The target is a carboxypeptidase regulatory-like domain-containing protein from Bacteroidota.

Target sequence: MRLLLALTSLFLIFSCTGFSQSKTFTFKGQVHSYGENLKGAKIEVLEAGNLIYETTTSGSGKFSFDLQSEREYTVEISKEELQTKIIWIKTKHTEELEFKVPVFDFDVYLKKEKNTPYDELLEIPVTLIKYNPEKKAFYMDKTYEDAIANKEQRIKDNTLQIRR

Starting nanobody binder, numbered sequentially like the target: QVQLQESGGGLVQAGGSLRLSCTASGRTFSNYDMGWFRQAPGKDREFVAAIDGDGSITDNAGSVKGRFTISRDNAKNTVYLQMNSLKPEDTAVYYCAAGFPVDLSESEWYQYWGQGTQVTVSS

Predicted structure:
């Protein structure tokens, strides 16, 4: 009895696996508050307002997540009674890369919310992370951070003047 | 999260007028600078107009200056684009955007975007 006909059909199925995976990049770091590593901070990763991943920081305050190339994300970092920080991440211009981009490692410092009615109204990304093709790495955009810090302070000053 | 919804688009004859609206949901509409951008088929998205958070600073693209006026009503969480003396070349999908732009005319600095509303100007 010749049992040779069943092996040829499996060969074609084998050649179609593992197709079309998007490139991903690792982002990790630590959350701190008042000189201490912050356990149990919530890390929420959103794309176009949709939650796509969430985790909490470890006992050492550590977090890690992977992001796909050619997208934009918002990362919300929060803890009860602390001011939420929002980070904007762009993975644009990374699809064609043929080398390993270093893991981006960053620290987040959360402060207590001030007991004022305007603090809850701020949903402003305070940091923009982008890819730099000259350095072949992700980086924090200093121009954006400076612009946001100035606008955030102006908003707080205007709110306090209303109370006066 | 800020969510933006445009309205007021449609078909209009050349020389006519339309008013676009963009309503924001979320917490702090008055904190954001707001912009209007448009994209015609087969073309890049281009800047139309922008207004800062309290409405004191506005900017318009040269191609629409004198014809289009941006304004905002922070009590209604709404930004408007009054479009007068419309031309066939104004035909596009119009997008509302929100953010803290380093340059008001550069779309890369706007973080939040609406779905867009179609404006069609017939000759």
């Amino acid at each position: 009895m010749r049992l040779l006909l069943a092996l040829t059909s499996l060969f074609l199925i084998f050649s179609c696996t593992g197709f079309s995976q998007s490139k991903t990049f690792t982002f990790k770091g630590q959350v701190h508050s008042y000189g201490e590593n912050l356990k149990g901070a919530k890390i929420e990763v959103l794309e176009a307002g949709n939650l796509i991943y969430e985790t909490t920081t470890s006992g050492s305050g550590k977090f890690s997540f992977d992001l796909q190339s050619e997208r934009e994300y918002t990362v919300e970092i929060s803890k009860e009674e602390l001011q939420t920080k929002i980070i904007w991440i762009k993975t644009k211009h990374t699809e064609e890369l043929e080398f390993k981009v270093p893991v981006f490692d960053f620290d987040v410092y959360l402060k207590k919310e001030k007991n004022t009615p305007y603090d809850e109204l701020l949903e402003i990304p305070v940091t923009l992370i982008k890819y730099n093709p000259e350095k072949k790495a992700f980086y924090m955009d200093k121009t954006y951070e400076d612009a946001i810090a100035n606008k955030e302070q102006r908003i707080k000053d205007n709110t306090l003047q209303i109370r006066r | 999260q800020v969510q933006l919804q445009e309205s007021g688009g449609g078909l209009v004859q050349a020389g006519g007028s339309l008013r676009l609206s963009c309503t924001a949901s979320g917490r702090t509409f008055s904190n954001y600078d707001m912009g209007w951008f448009r994209q015609a088929p087969g073309k890049d998205r281009e800047f139309v107009a922008a207004i800062d958070g309290d409405g004191s600073i506005t900017d318009n693209a040269g191609s629409v200056k004198g014809r289009f006026t941006i304004s905002r009503d922070n009590a209604k969480n709404t930004v408007y684009l009054q479009m007068n003396s419309l031309k066939p070349e104004d035909t596009a999908v119009y997008y509302c955007a929100a953010g803290f732009p380093v340059d008001l005319s550069e779309s890369e600095w706007y973080q939040y975007w609406g779905q867009g509303t179609q404006v069609t100007v017939s000759s």

All structures and binding effects described here are predicted by computation, not measured.

The first trial puts glutamine in place of the binder's Phe100, in CDR3, and predicted binding holds. Both side chains touch target Ile124, Ile148 and Lys151. Glutamine trades target Ile155 for Tyr144 and hydrogen-bonds to Lys151, which may offset the loss of the ring. The starting design remains the incumbent.

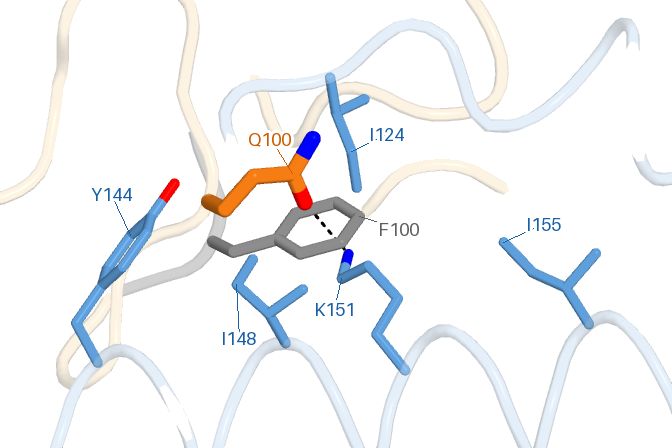
Glutamine (orange) in place of binder Phe100 (gray), with target Ile124, Tyr144, Ile148, Lys151 and Ile155 in blue. Dashes in these pictures mark polar contacts in a single prediction; the text follows the consensus of the predictions, so the two can differ.

Phenylalanine in place of Tyr32, in CDR1, leaves the binder's modelled hold about as it was. Removing the hydroxyl costs a hydrogen bond to the backbone of target Glu123. In apparent compensation, the ring meets target Ile124 and binder Val2 reaches Glu123. The mutation is not kept.

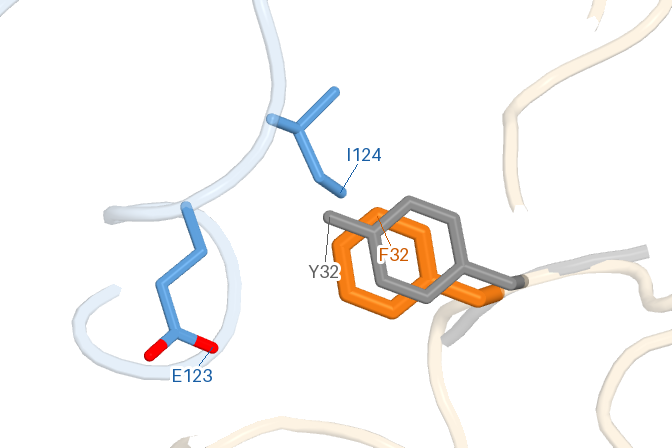
Phenylalanine in place of binder Tyr32, beside target Glu123 and Ile124.

Introducing alanine in place of Thr28, in CDR1, is predicted to leave binding intact. Threonine only grazes target Leu121 and Glu123, so there is probably little to lose. Alanine rests against that leucine, and the incumbent stands.

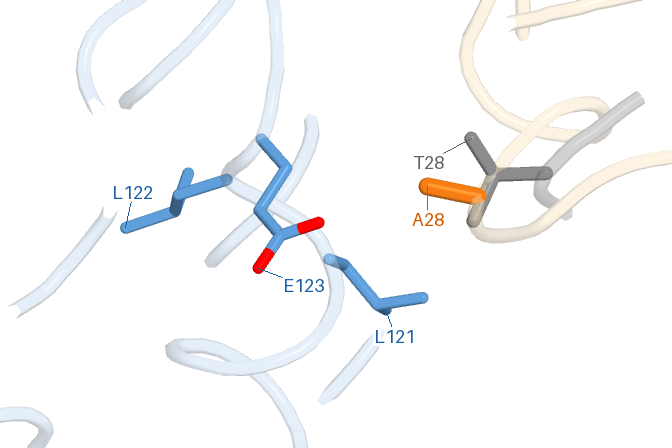
Alanine in place of binder Thr28, with target Leu121, Leu122 and Glu123.

Alanine in place of Gln111, in CDR3, greatly improves predicted affinity. Both residues lie against target Trp88 and Pro125, which suggests that a methyl group fits this largely nonpolar spot better than a longer, polar side chain. Elsewhere, the backbone of binder Arg27 gains a hydrogen bond to target Glu123, while binder Gln1 loses one to target Glu76. This design becomes the incumbent.

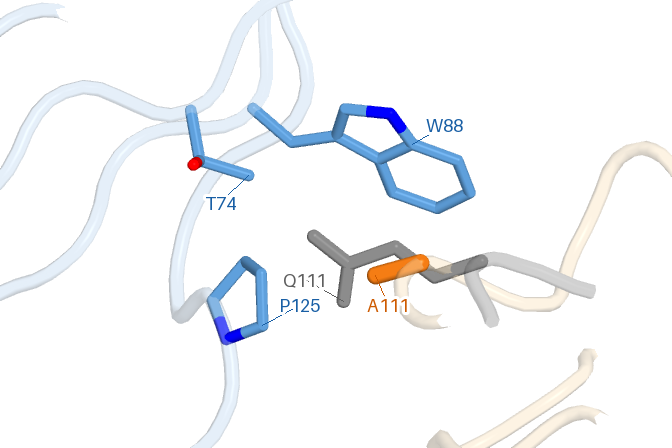
Alanine in place of binder Gln111, with target Thr74, Trp88 and Pro125.

Against the new incumbent, the computed outcome for valine in place of Asn31, in CDR1, is a loss. Asparagine touches target Leu121 and Ile155; valine exchanges Leu121 for Ile124 and makes a backbone hydrogen bond to target Lys151. Binder Thr28 loses a hydrogen bond to target Glu123, so the branched side chain may unsettle the loop. Asn31 stays.

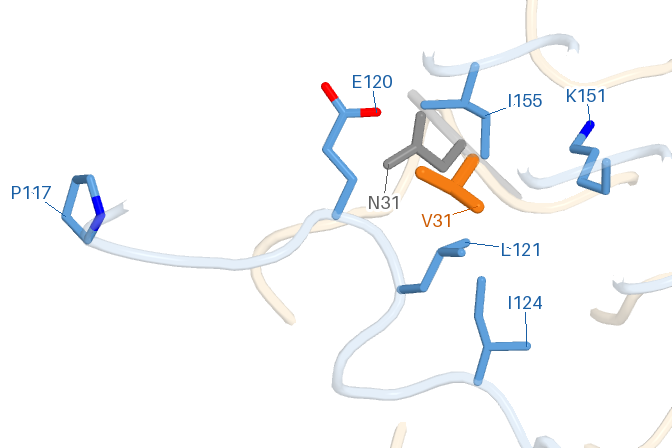
Valine in place of binder Asn31, with target Leu121, Ile124, Lys151 and Ile155.

The next trial puts phenylalanine in place of binder Asn31, and predicted binding holds. The ring keeps the contacts with target Leu121 and Ile155 and adds Glu120. The extra surface brings no evident benefit, and the incumbent is unchanged.

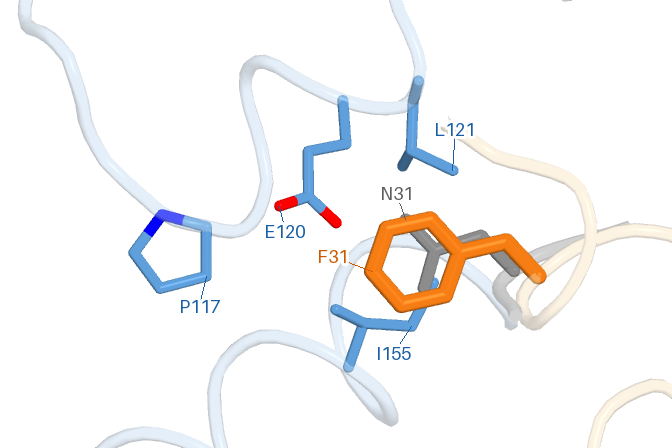
Phenylalanine in place of binder Asn31, near target Glu120, Leu121 and Ile155.

Leucine in place of binder Asn31 leaves the modelled hold looser than the incumbent's. It too adds target Glu120 to Leu121 and Ile155, and binder Gln1 regains its hydrogen bond to target Glu76. These contacts do not explain why leucine fares worse than phenylalanine. The mutation is dropped.

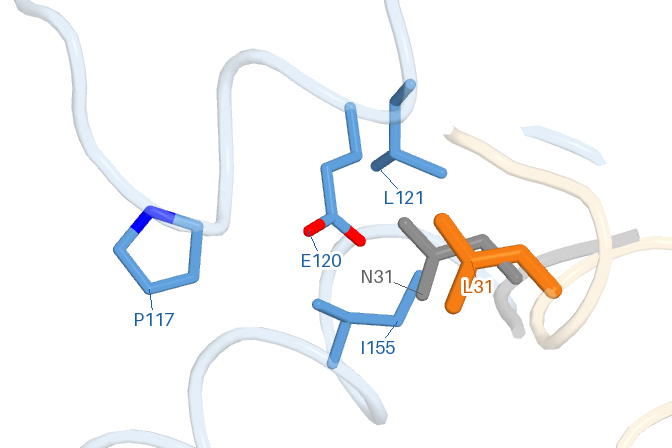
Leucine in place of binder Asn31, near target Glu120, Leu121 and Ile155.

Introducing phenylalanine in place of binder Tyr32, now alongside Ala111, is predicted to raise binding. The ring stays against target Ile124, and a hydrogen bond to target Glu123 gives way to simple contact. Binder Val2 also meets Glu123 and binder Thr28 hydrogen-bonds to the backbone of target Leu122, although binder Arg27 loses its salt bridge to Glu123. Because this mutation was neutral earlier, its benefit appears to depend on Ala111. It is carried forward.

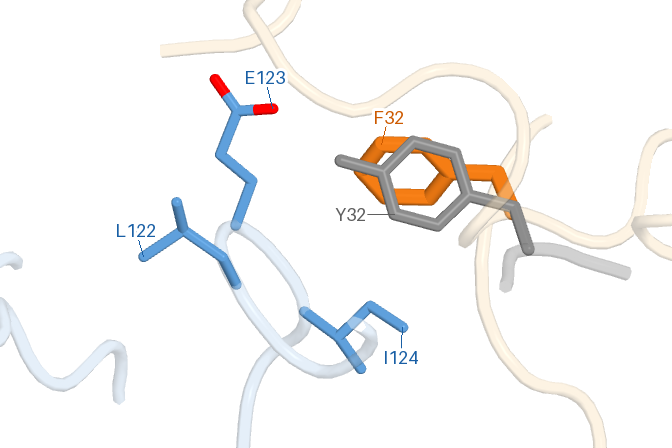
Phenylalanine in place of binder Tyr32, with target Leu122, Glu123 and Ile124.

Leucine in place of Tyr112, in CDR3, sharply weakens predicted affinity. Tyrosine lies against target Pro125 and hydrogen-bonds to the backbone of target Glu123. Leucine touches target Ile124 instead, and the binder shifts position. The ring and hydroxyl probably serve together as an anchor, and Tyr112 is retained.

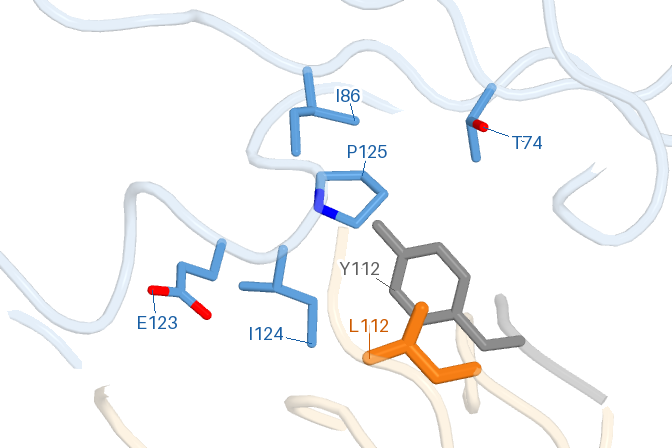
Leucine in place of binder Tyr112, with target Glu123, Ile124 and Pro125.

The computed outcome for methionine in place of binder Ala111 is a large loss against the incumbent. Methionine still contacts target Trp88 and Pro125, but the binder moves, separating its Val2 from target Glu123 and its Thr28 from target Leu122. New salt bridges, from binder Asp33 and Asp52 to target Lys151 and Arg154 respectively, do not rescue it. Since methionine is nonpolar, size is the likely problem. Alanine stays.

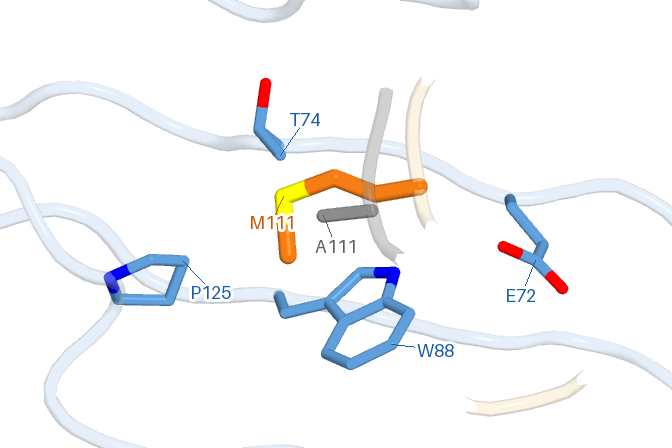
Methionine in place of binder Ala111, with target Glu72, Thr74, Trp88 and Pro125.

Another trial puts glutamate in place of binder Ala111, and predicted binding worsens greatly. The binder cannot be placed reliably, so no new contacts can be described. A longer, charged side chain plausibly fits poorly where alanine meets target Trp88 and Pro125. The incumbent stands.

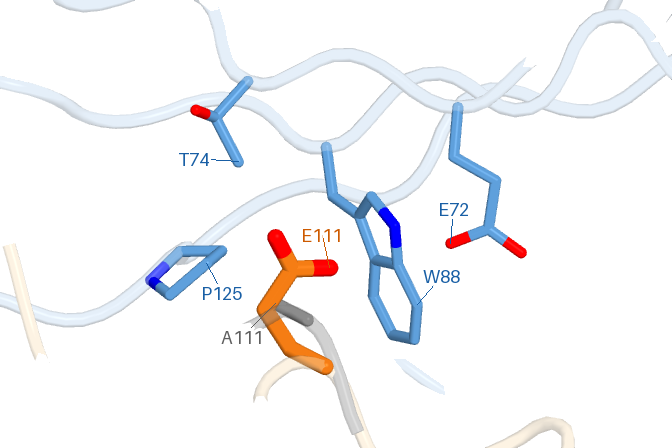
Glutamate in place of binder Ala111, with target Glu72, Thr74, Trp88 and Pro125.

Tryptophan in place of binder Ala111 leaves the expected hold far looser, and it is discarded. Again no trustworthy arrangement of the complex emerges. Glutamine, methionine, glutamate and tryptophan differ in chemistry, yet all trail alanine, which suggests limited room beside target Trp88 and Pro125.

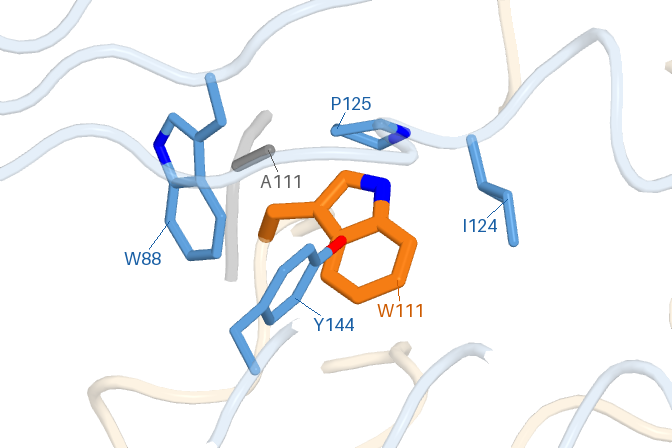
Tryptophan in place of binder Ala111, with target Trp88, Ile124, Pro125 and Tyr144.

Introducing leucine in place of binder Asn31, now next to Phe32, is predicted to lower binding. In this incumbent, asparagine hydrogen-bonds to the backbone of target Asp119, Glu120 and Leu122. Leucine touches target Glu120, Leu121 and Ile155, but its side chain cannot form such bonds, and binder Thr28 also lets go of target Leu122. These losses may account for the result. Asn31 is kept.

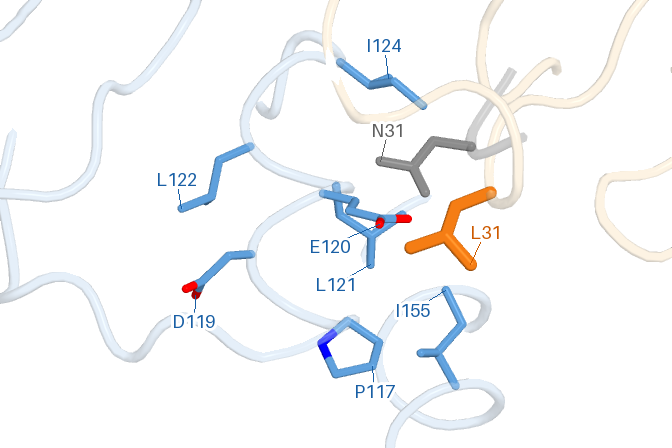
Leucine in place of binder Asn31, with target Asp119, Glu120, Leu121, Leu122 and Ile155.

Glutamine in place of binder Phe100, now with Phe32 and Ala111 present, improves predicted affinity. It keeps the contacts with target Ile124, Ile148 and Lys151 and gives up Ala147. Binder Arg27 gains a salt bridge to target Glu113, while binder Asn31 moves from target Asp119 and Ile124 to Leu121. The local contacts do not explain why a previously neutral mutation now helps, though the adjustment in CDR1 may contribute. This design becomes the incumbent.

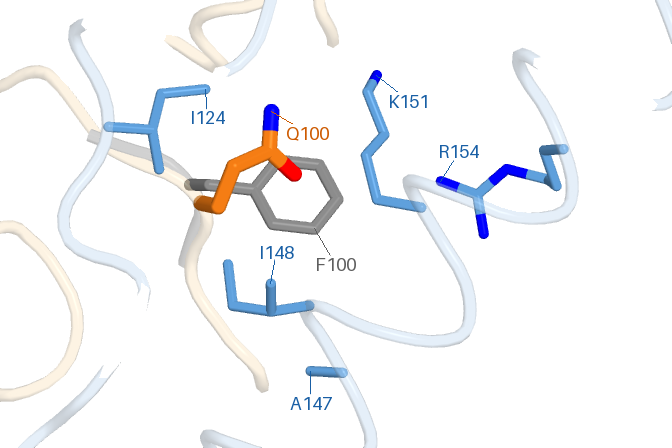
Glutamine in place of binder Phe100, with target Ile124, Ala147, Ile148 and Lys151.

The computed outcome for tyrosine in place of binder Phe32, a reversion, is a loss against the incumbent. Tyrosine keeps the contact with target Ile124 and hydrogen-bonds to target Glu123, but neither its ring nor binder Val2 now rests against that glutamate. A salt bridge from binder Asp33 to target Lys151 does not compensate. Close packing appears to be worth more here than the hydroxyl's bond, and Phe32 stays.

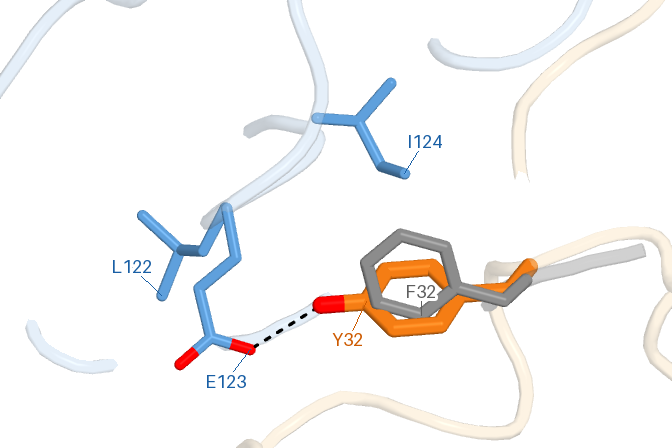
Tyrosine in place of binder Phe32, with target Leu122, Glu123 and Ile124.

The best design overall has phenylalanine in place of Tyr32, glutamine in place of Phe100 and alanine in place of Gln111. It is predicted to bind far better than the starting nanobody, and its interface is modelled with confidence.

Final sequence: QVQLQESGGGLVQAGGSLRLSCTASGRTFSNFDMGWFRQAPGKDREFVAAIDGDGSITDNAGSVKGRFTISRDNAKNTVYLQMNSLKPEDTAVYYCAAGQPVDLSESEWYAYWGQGTQVTVSS

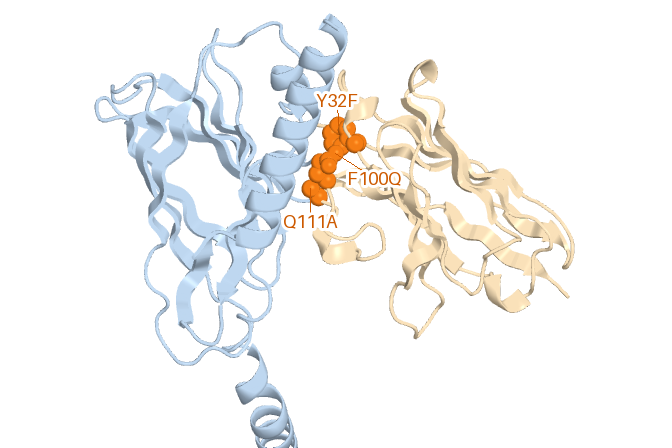
The final complex, with the target in pale blue, the binder in pale orange and the mutated side chains as orange spheres.

Against this target, the predictions most strongly favor a small side chain at binder position 111, facing target Trp88 and Pro125, and a tyrosine at 112 that covers Pro125 and bonds to the backbone of target Glu123. With Ala111 present, they prefer phenylalanine at binder position 32, against target Glu123 and Ile124. With both present, they prefer glutamine at 100, against target Ile124, Ile148 and Lys151.

In CDR1, Arg27 and Thr28 add hydrogen bonds to target Glu123, and the arginine pairs with target Glu113. In CDR3, Val102 meets target Thr143, the backbone of Glu108 bonds to target Lys90, and Trp109 covers target Leu128, Asp141, Thr143 and Tyr144, although no trial tests these three positions.

The predictions disfavor long or bulky side chains at binder position 111, leucine at 112, and valine or leucine at 31, where nothing tried surpasses asparagine. Overall, they appear to favor a close fit around target Trp88 and Glu123 to Pro125 over hydrogen bonds or salt bridges gained at the expense of that fit.